# Fitting a nanobody to a penicillinase repressor

How does a binder grip a surface where greasy side chains lie among charged ones? Covering nonpolar groups is generally rewarding, but polar groups that lose their water need new partners. A largely helical site on the Flavobacterium penicillinase repressor poses this problem for a 119-residue nanobody.

Target sequence: MKPIKTKVTPDQIMALEKLMEQLVDFKPTAISNKVVKSVLEDVADKIHVRYRKIIKSADLFNAKKTIGLELKYHEAASMHTFIQMSLPNIPKEEKAYNDLFKLSNDLHQKLI

Starting nanobody: QVQLQESGGGLVQAGGSLRLSCAASGSISRFDIVGWYRQAPGKLRELVAAITDRGYLIYADSVKGRFTISRDNAKNTVYLQMNSLKAEDTAVYYCNARRWGLFSSYEYWGQGTQVTVSS

Computed backbone of the complex, before any changes:
Amino acid sequence: MKPIKTKVTPDQIMALEKLMEQLVDFKPTAISNKVVKSVLEDVADKIHVRYRKIIKSADLFNAKKTIGLELKYHEAASMHTFIQMSLPNIPKEEKAYNDLFKLSNDLHQKLI
Amino acid sequence: QVQLQESGGGLVQAGGSLRLSCAASGSISRFDIVGWYRQAPGKLRELVAAITDRGYLIYADSVKGRFTISRDNAKNTVYLQMNSLKAEDTAVYYCNARRWGLFSSYEYWGQGTQVTVSS
């Protein structure tokens, strides 16, 4: 499978970091969702690296800045699944909702 | 709701110094980042300096070595020490505090304080 390449904004990295924190409370019973959780525990390390870099730089304040994020197909699919599971619990008025919704759409287009 | 109030602005000759303060009505330790922006007439608002909740310091290239940001969490106050001031530093300086969250994210701005550097 080809790797999935996407570009994310600093605000999307911040929202993803906060979303990855929710993995500890994600307690799936279905095997497919256990796979999603297991995959995303490794992806969270990639997100954390991006977060640590961006939080230390003036780029955090540049809304036009994009950061490359390269995911294996199953990593991108698991991220898309978890975002879709999480969006109904996030108020639609929150900036994080829009940041994650846009990323979810981009991942979906690249997965199909 | 947190309110931010800037003070310490004014008129100063080039080469001089000023210390800006930003007093918060609530705990600043809850924010991911607090800092200072400035806006000169006819220009976009730009980052000057910021400090993260972990203590990382961020400076615009134009102020590195001249400005120092700090905070006192016990006093809920953020400081900007501005040394070797230049005419180009003339602007309204705004305090900003921001937290990213999934369920409530927030950003607060102060009203601004004028800094004028005469040559």
């Amino acid at each position: 499978m080809k790797p999935i390449k996407t570009k994310v904004t600093p605000d999307q990295i911040m929202a993803l970091e906060k979303l990855m924190e929710q993995l500890v409370d994600f307690k799936p019973t279905a095997i497919s969702n256990k796979v999603v959780k297991s995959v995303l525990e490794d992806v969270a390390d990639k997100i954390h690296v991006r977060y640590r870099k961006i939080i230390k730089s003036a780029d955090l304040f540049n809304a036009k800045k994009t950061i490359g994020l390269e995911l294996k197909y199953h990593e991108a699919a698991s991220m898309h699944t978890f975002i879709q599971m999480s969006l109904p619990n996030i108020p639609k008025e929150e900036k994080a909702y829009n940041d994650l919704f846009k990323l979810s759409n981009d991942l979906h287009q690249k997965l199909i | 709701q947190v309110q931010l109030q800037e003070s310490g602005g004014g008129l100063v000759q080039a080469g001089g110094s000023l210390r800006l303060s930003c007093a918060a009505s609530g705990s600043i330790s809850r924010f991911d980042i607090v800092g200072w922006y400035r806006q000169a007439p006819g220009k976009l608002r730009e980052l000057v300096a910021a400090i993260t909740d972990r203590g990382y310091l961020i400076y615009a290239d134009s102020v590195k070595g001249r400005f120092t940001i700090s905070r006192d969490n016990a006093k809920n106050t953020v400081y900007l020490q501005m040394n070797s001031l230049k005419a180009e530093d003339t602007a309204v300086y705004y305090c900003n505090a921001r937290r990213w969250g999934l369920f409530s994210s927030y950003e607060y701005w102060g009203q601004g304080t004028q800094v004028t550097v005469s040559s």

Every structure and outcome here is a computer prediction, with nothing measured. Residues are numbered sequentially along each chain, without an antibody numbering scheme. Each mutant carries one nanobody substitution and is compared with the incumbent, the best design so far.

## Phe103Leu

Problem: What does Phe103Leu, which removes a ring from CDR3, do?

Solution: The mutant is a poorer predicted binder. Phe103 only grazes target Gln22, Asn89, Ile90, Pro91 and Glu94. With leucine, the model cannot place the nanobody reliably, which such light contacts do not explain.

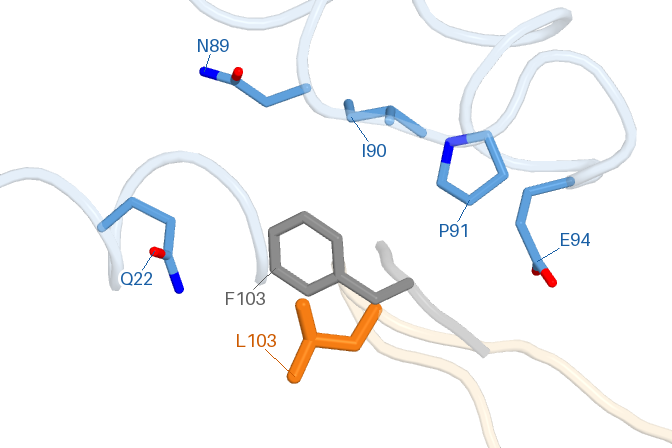
Phe103Leu overlaid on the earlier pose near target Asn89 and Glu94, with the old side chain gray, the new one orange and target residues blue. Each close-up shows one of several predicted models, with close polar atoms joined by dashes; the text goes by what most predictions agree on, which may be fewer bonds.

## Ile58Asn

Problem: How does Ile58Asn, a polar substitution in CDR2, fare?

Solution: The calculation disfavors it. Ile58 rests against target Lys56, Ser57, Ala58 and Phe61, and the mutant's pose is uncertain. An amide probably suits this partly nonpolar patch less well.

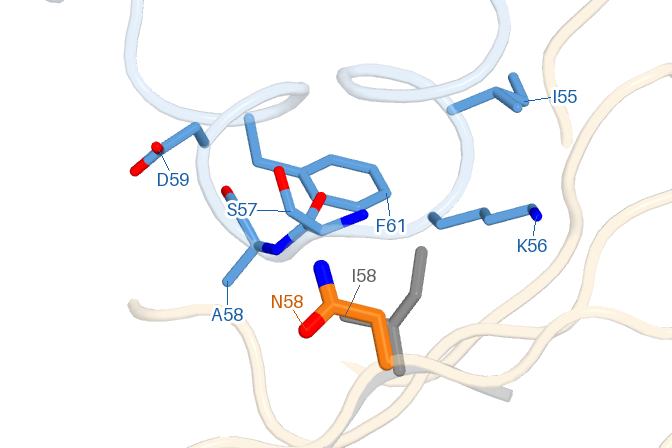
Ile58Asn overlaid on the earlier pose near target Ala58 and Phe61.

## Phe103Lys

Problem: What follows when Phe103Lys adds a positive charge to CDR3?

Solution: This is a better predicted binder and becomes the incumbent. Lys103 brushes target Asn89, Pro91 and Glu94, while nanobody Ala50 loses contact with target Phe61. Attraction to Glu94 may help, although no salt bridge appears.

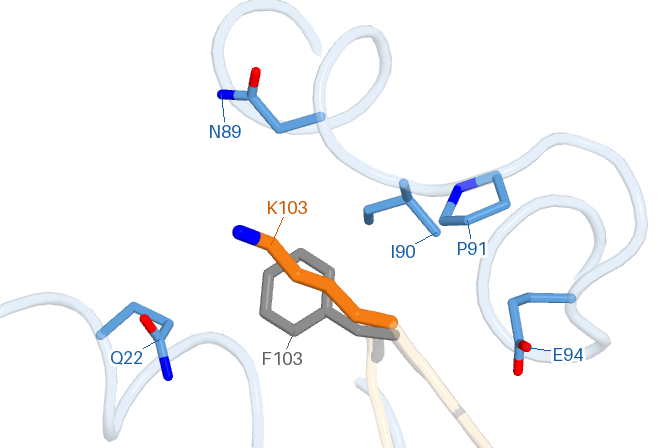
Phe103Lys near target Asn89, Pro91 and Glu94.

## Leu102Phe

Problem: How does CDR3 respond to the larger ring of Leu102Phe?

Solution: The mutant is strongly disfavored by the calculation. Leu102 nestles among target Lys18, Leu19, Gln22 and Ile90. Phenylalanine yields no dependable pose, perhaps because a flat ring fits this space badly.

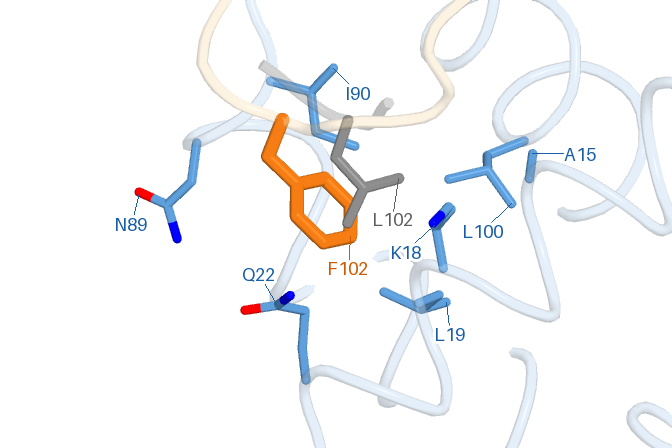
Leu102Phe near target Lys18, Leu19 and Ile90.

## Ile33Ala

Problem: What comes of trimming a CDR1 side chain with Ile33Ala?

Solution: A much better predicted binder results, and it takes over as incumbent. Ala33 still touches target Phe61, and nanobody Ala50 regains contact with that ring, although nanobody Asp32 loses its salt bridge to target Lys18. Less bulk may let Phe61 settle more comfortably.

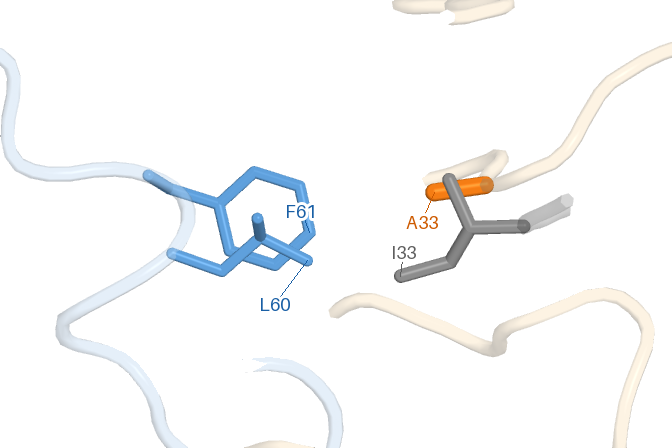
Ile33Ala beside target Leu60 and Phe61.

## Tyr56Ile

Problem: What happens when Tyr56Ile puts a branched chain in place of a CDR2 ring?

Solution: It makes a poorer predicted binder. Both side chains lie against target Ile55 and Lys56, so the contacts leave the difference unexplained. Tyrosine's broad face may cover them better.

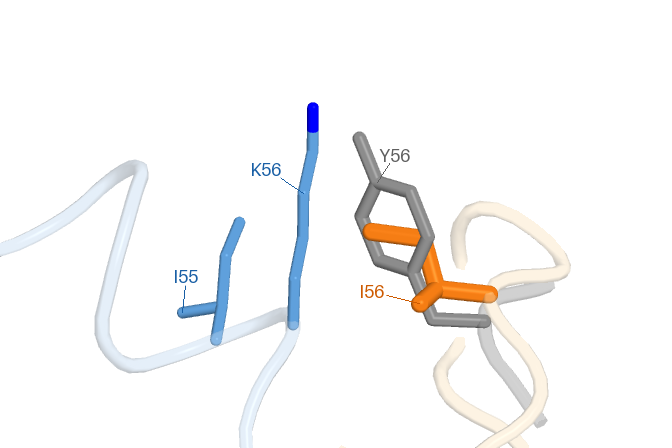
Tyr56Ile beside target Ile55 and Lys56.

## Trp100Tyr

Problem: How does Trp100Tyr, exchanging one CDR3 aromatic for another, compare?

Solution: The calculation disfavors the exchange. Trp100 hydrogen-bonds to target Asp11 and leans on Met14 and Leu60. Tyr100 bonds to the target's Asp11 backbone and Asp99, and touches Met14, Ala15, Lys95 and Ala96, but leaves Leu60. Nanobody Arg98 gains target Phe61, while nanobody Ser105 loses a hydrogen bond to target Glu94. The new contacts apparently fail to repay those lost.

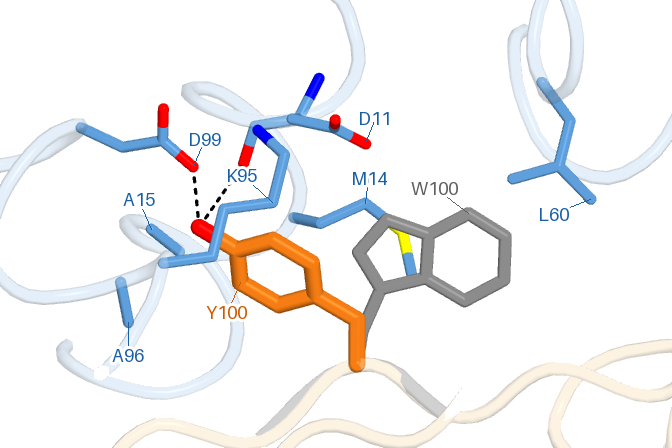
Trp100Tyr among target Asp11, Met14, Leu60 and Asp99.

## Trp100Leu

Problem: What about an aliphatic side chain there, with Trp100Leu?

Solution: This is a far poorer predicted binder, with no trustworthy pose. Leucine cannot donate tryptophan's hydrogen bond to target Asp11 and offers less surface to Met14 and Leu60; both may matter.

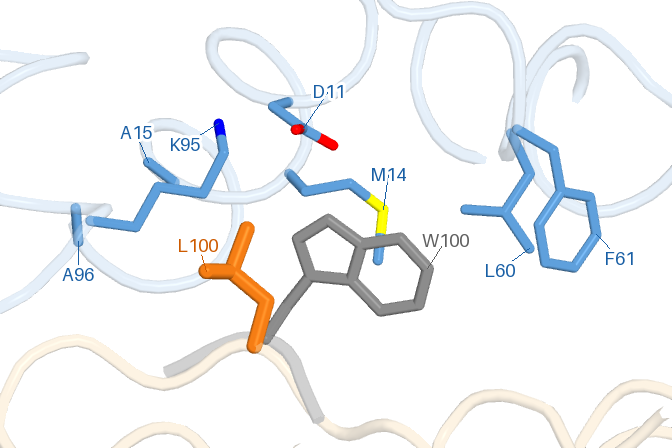
Trp100Leu near target Asp11, Met14 and Leu60.

## Ile58Lys

Problem: What does a positive charge in CDR2, from Ile58Lys, bring?

Solution: The calculation strongly disfavors it. Isoleucine's packing gives way to an unresolved pose. Lysine would plausibly put charge against target Phe61 and near the like-charged target Lys56.

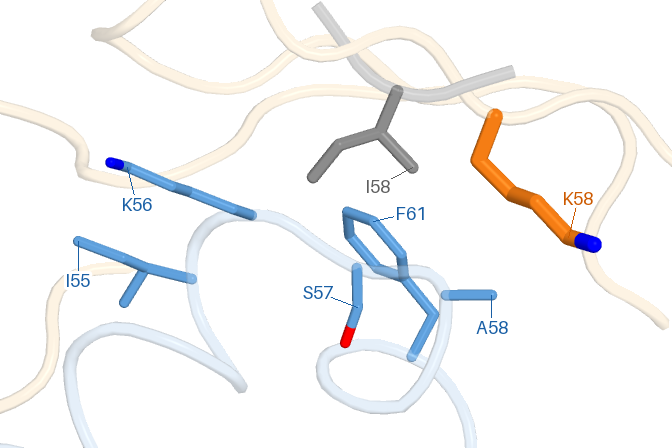
Ile58Lys near target Lys56, Ala58 and Phe61.

## Leu102Phe with Ala33

Problem: How does Leu102Phe behave now that the incumbent carries Ala33?

Solution: Again it is a much poorer predicted binder. This time a pose emerges: Phe102 keeps leucine's contacts and also reaches target Ala96 and Leu100. Touching more residues need not mean fitting better.

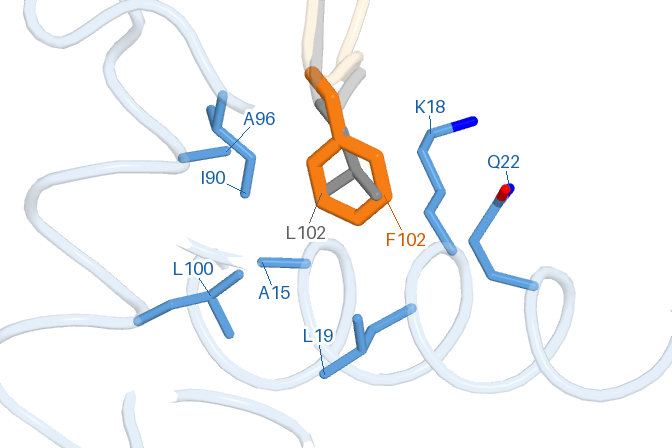
Leu102Phe among target Leu19, Ile90, Ala96 and Leu100.

## Ile58Val

Problem: What is the effect of removing one carbon with Ile58Val?

Solution: The mutant is favored by the calculation and becomes the incumbent. Val58 keeps isoleucine's partners, target Lys56, Ser57, Ala58 and Phe61. Nanobody Thr52 now hydrogen-bonds to the target's Ile55 backbone and touches Phe61, while nanobody Asp53 bonds to target Tyr51. The shorter side chain may let CDR2 sit closer.

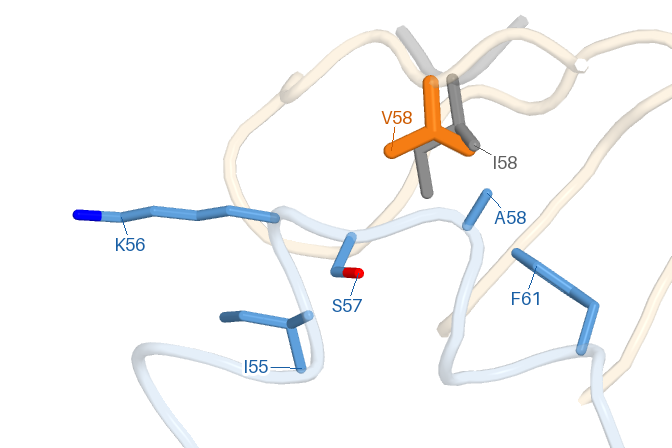
Ile58Val against target Lys56, Ser57, Ala58 and Phe61.

## Leu102Asn

Problem: How does Leu102Asn, similar in size but polar, perform?

Solution: It is a far poorer predicted binder. In this incumbent, Leu102 contacts target Lys18, Leu19 and Ile90; asparagine leaves the placement in doubt. Burying an amide among those carbon chains is probably costly.

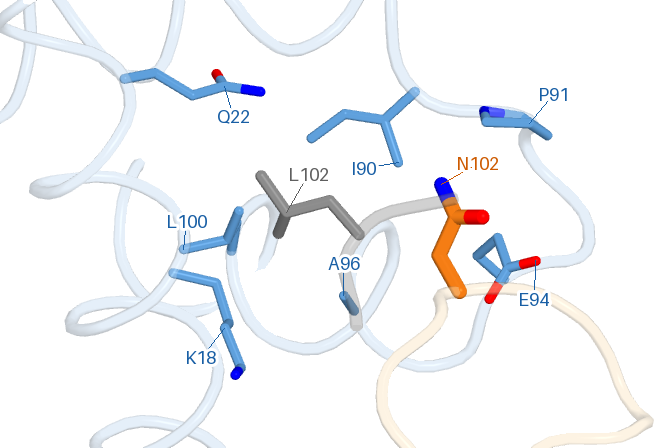
Leu102Asn overlaid on the earlier pose near target Lys18 and Ile90.

## Tyr59Lys

Problem: What does Tyr59Lys do at the end of CDR2?

Solution: The calculation disfavors this mutant. Tyr59 just skims target Ala58, whereas Lys59 makes no lasting contact, and nanobody Asp53 stops packing against target Ile55. The effect may be indirect, through the shape of CDR2.

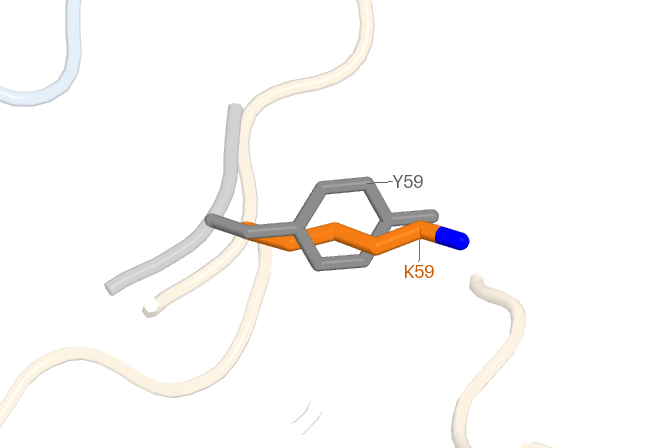
Tyr59Lys, with no target residue close enough to be drawn.

## Tyr59Leu

Problem: And the nonpolar alternative, Tyr59Leu?

Solution: It too is a poorer predicted binder. Leu59 has no persistent target partner, and nanobody Val58 loses target Lys56. Both replacements disturb a neighbor, suggesting that tyrosine supports the loop.

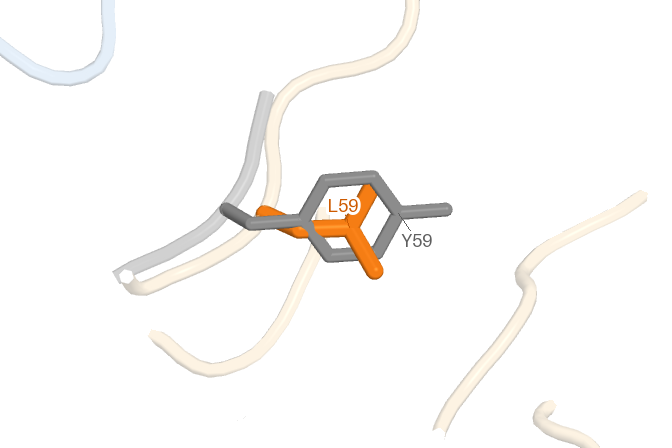
Tyr59Leu, with no target residue near enough to show.

## Leu102Tyr

Problem: Where does the hydroxyl-bearing ring of Leu102Tyr lead?

Solution: It is heavily disfavored by the calculation, and no credible pose replaces leucine's fit against target Lys18, Leu19 and Ile90. Alongside phenylalanine and asparagine, this suggests that both shape and nonpolar character count.

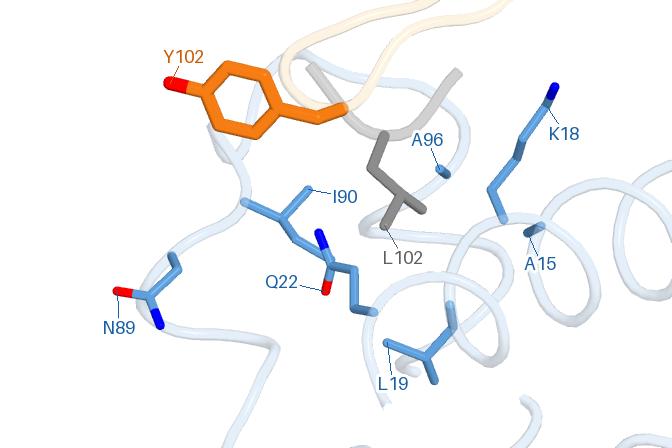
Leu102Tyr overlaid on the earlier pose near target Lys18, Leu19 and Ile90.

## Asp53Ser

Problem: What happens when Asp53Ser takes a negative charge out of CDR2?

Solution: The result is a much poorer predicted binder. Asp53 hydrogen-bonds to target Tyr51 and touches Ile55; Ser53 holds neither. Nanobody Thr52 also loses target Ile55 and Phe61, and nanobody Val58 loses target Lys56. Aspartate seems to anchor this whole stretch.

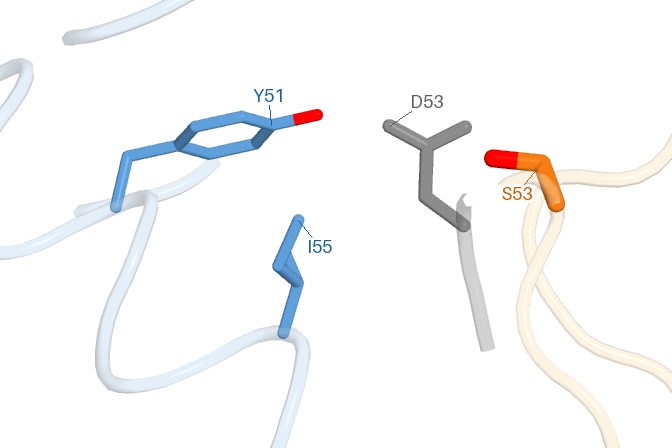
Asp53Ser near target Tyr51 and Ile55.

## Asp32Trp

Problem: How does Asp32Trp, placing a large aromatic in CDR1, turn out?

Solution: The calculation strongly disfavors it. Asp32 now makes only glancing contact with target Lys18, yet tryptophan leaves the complex ill defined. Crowding or lost charge attraction could be responsible.

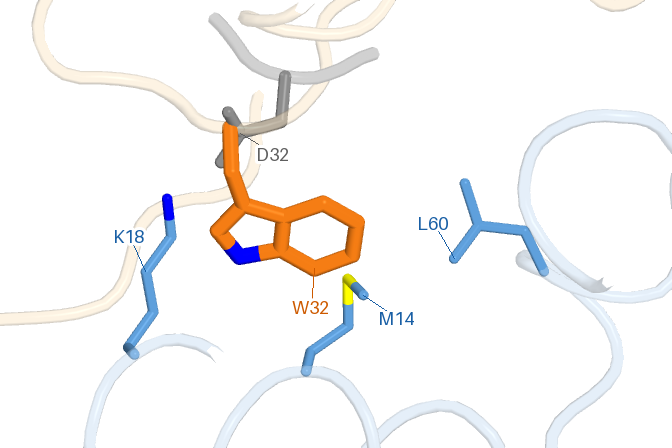
Asp32Trp near target Met14, Lys18 and Leu60.

## Tyr56Asp

Problem: What does Tyr56Asp, adding an acid to CDR2, produce?

Solution: It produces a far poorer predicted binder. Asp56 touches target Lys56 without a salt bridge and gives up Ile55. Nanobody Tyr37 gains target Phe61, but nanobody Thr52 loses it, and the hydrogen bonds from Thr52 and Asp53 disappear. Nonpolar coverage seems more useful here than an opposite charge.

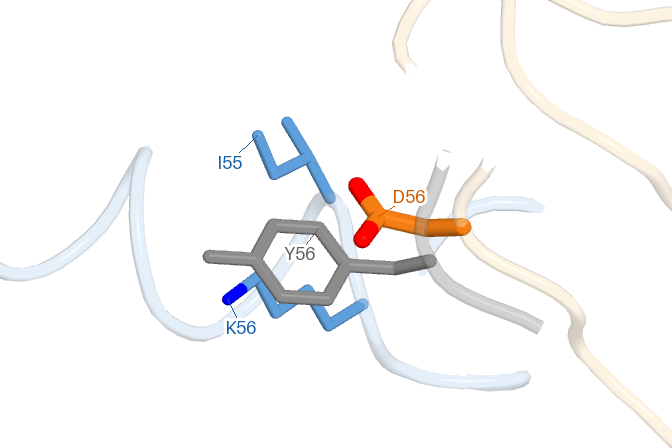
Tyr56Asp beside target Ile55 and Lys56.

## What this target wants

The best design combines Phe103Lys, Ile33Ala and Ile58Val. It is a much better predicted binder than the start, with a confidently modelled interface.

Final nanobody: QVQLQESGGGLVQAGGSLRLSCAASGSISRFDAVGWYRQAPGKLRELVAAITDRGYLVYADSVKGRFTISRDNAKNTVYLQMNSLKAEDTAVYYCNARRWGLKSSYEYWGQGTQVTVSS

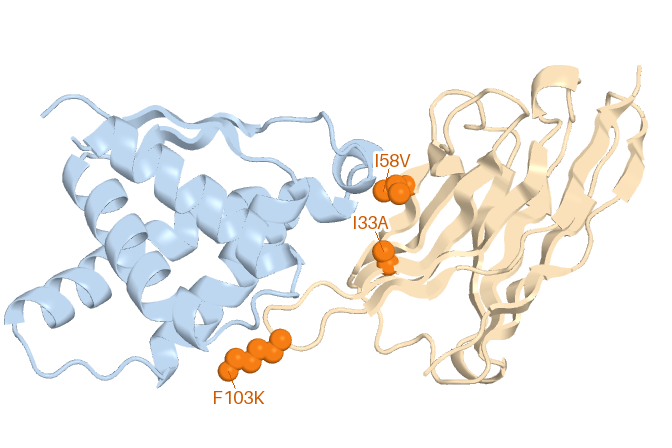
The final complex, with the target pale blue, the nanobody pale orange and the side chains that differ from the start as orange spheres.

Around target Phe61, the predictions favor compact nonpolar side chains: nanobody Ala33 and Val58, alongside Leu47 and Ala50. In CDR2, they favor Asp53 bonding to target Tyr51, an aromatic Tyr56 covering target Ile55 and Lys56, and a supporting Tyr59. Nanobody Thr52 adds a hydrogen bond to the target backbone.

In CDR3, they favor Trp100, which combines a hydrogen bond to target Asp11 with packing against Met14 and Leu60, and Leu102 against target Lys18, Leu19 and Ile90. Lysine is preferred at the peripheral nanobody position 103. Nanobody Arg98 pairs with target Asp11 and nanobody Ser105 with target Glu94, though neither position is varied.

On the nanobody, the predictions argue against polar or charged side chains at 58, rings or an amide at 102, smaller residues at 56 and 100, serine at 53 and tryptophan at 32. Overall, they favor side chains that fit closely and leave their neighbors' hydrogen bonds intact.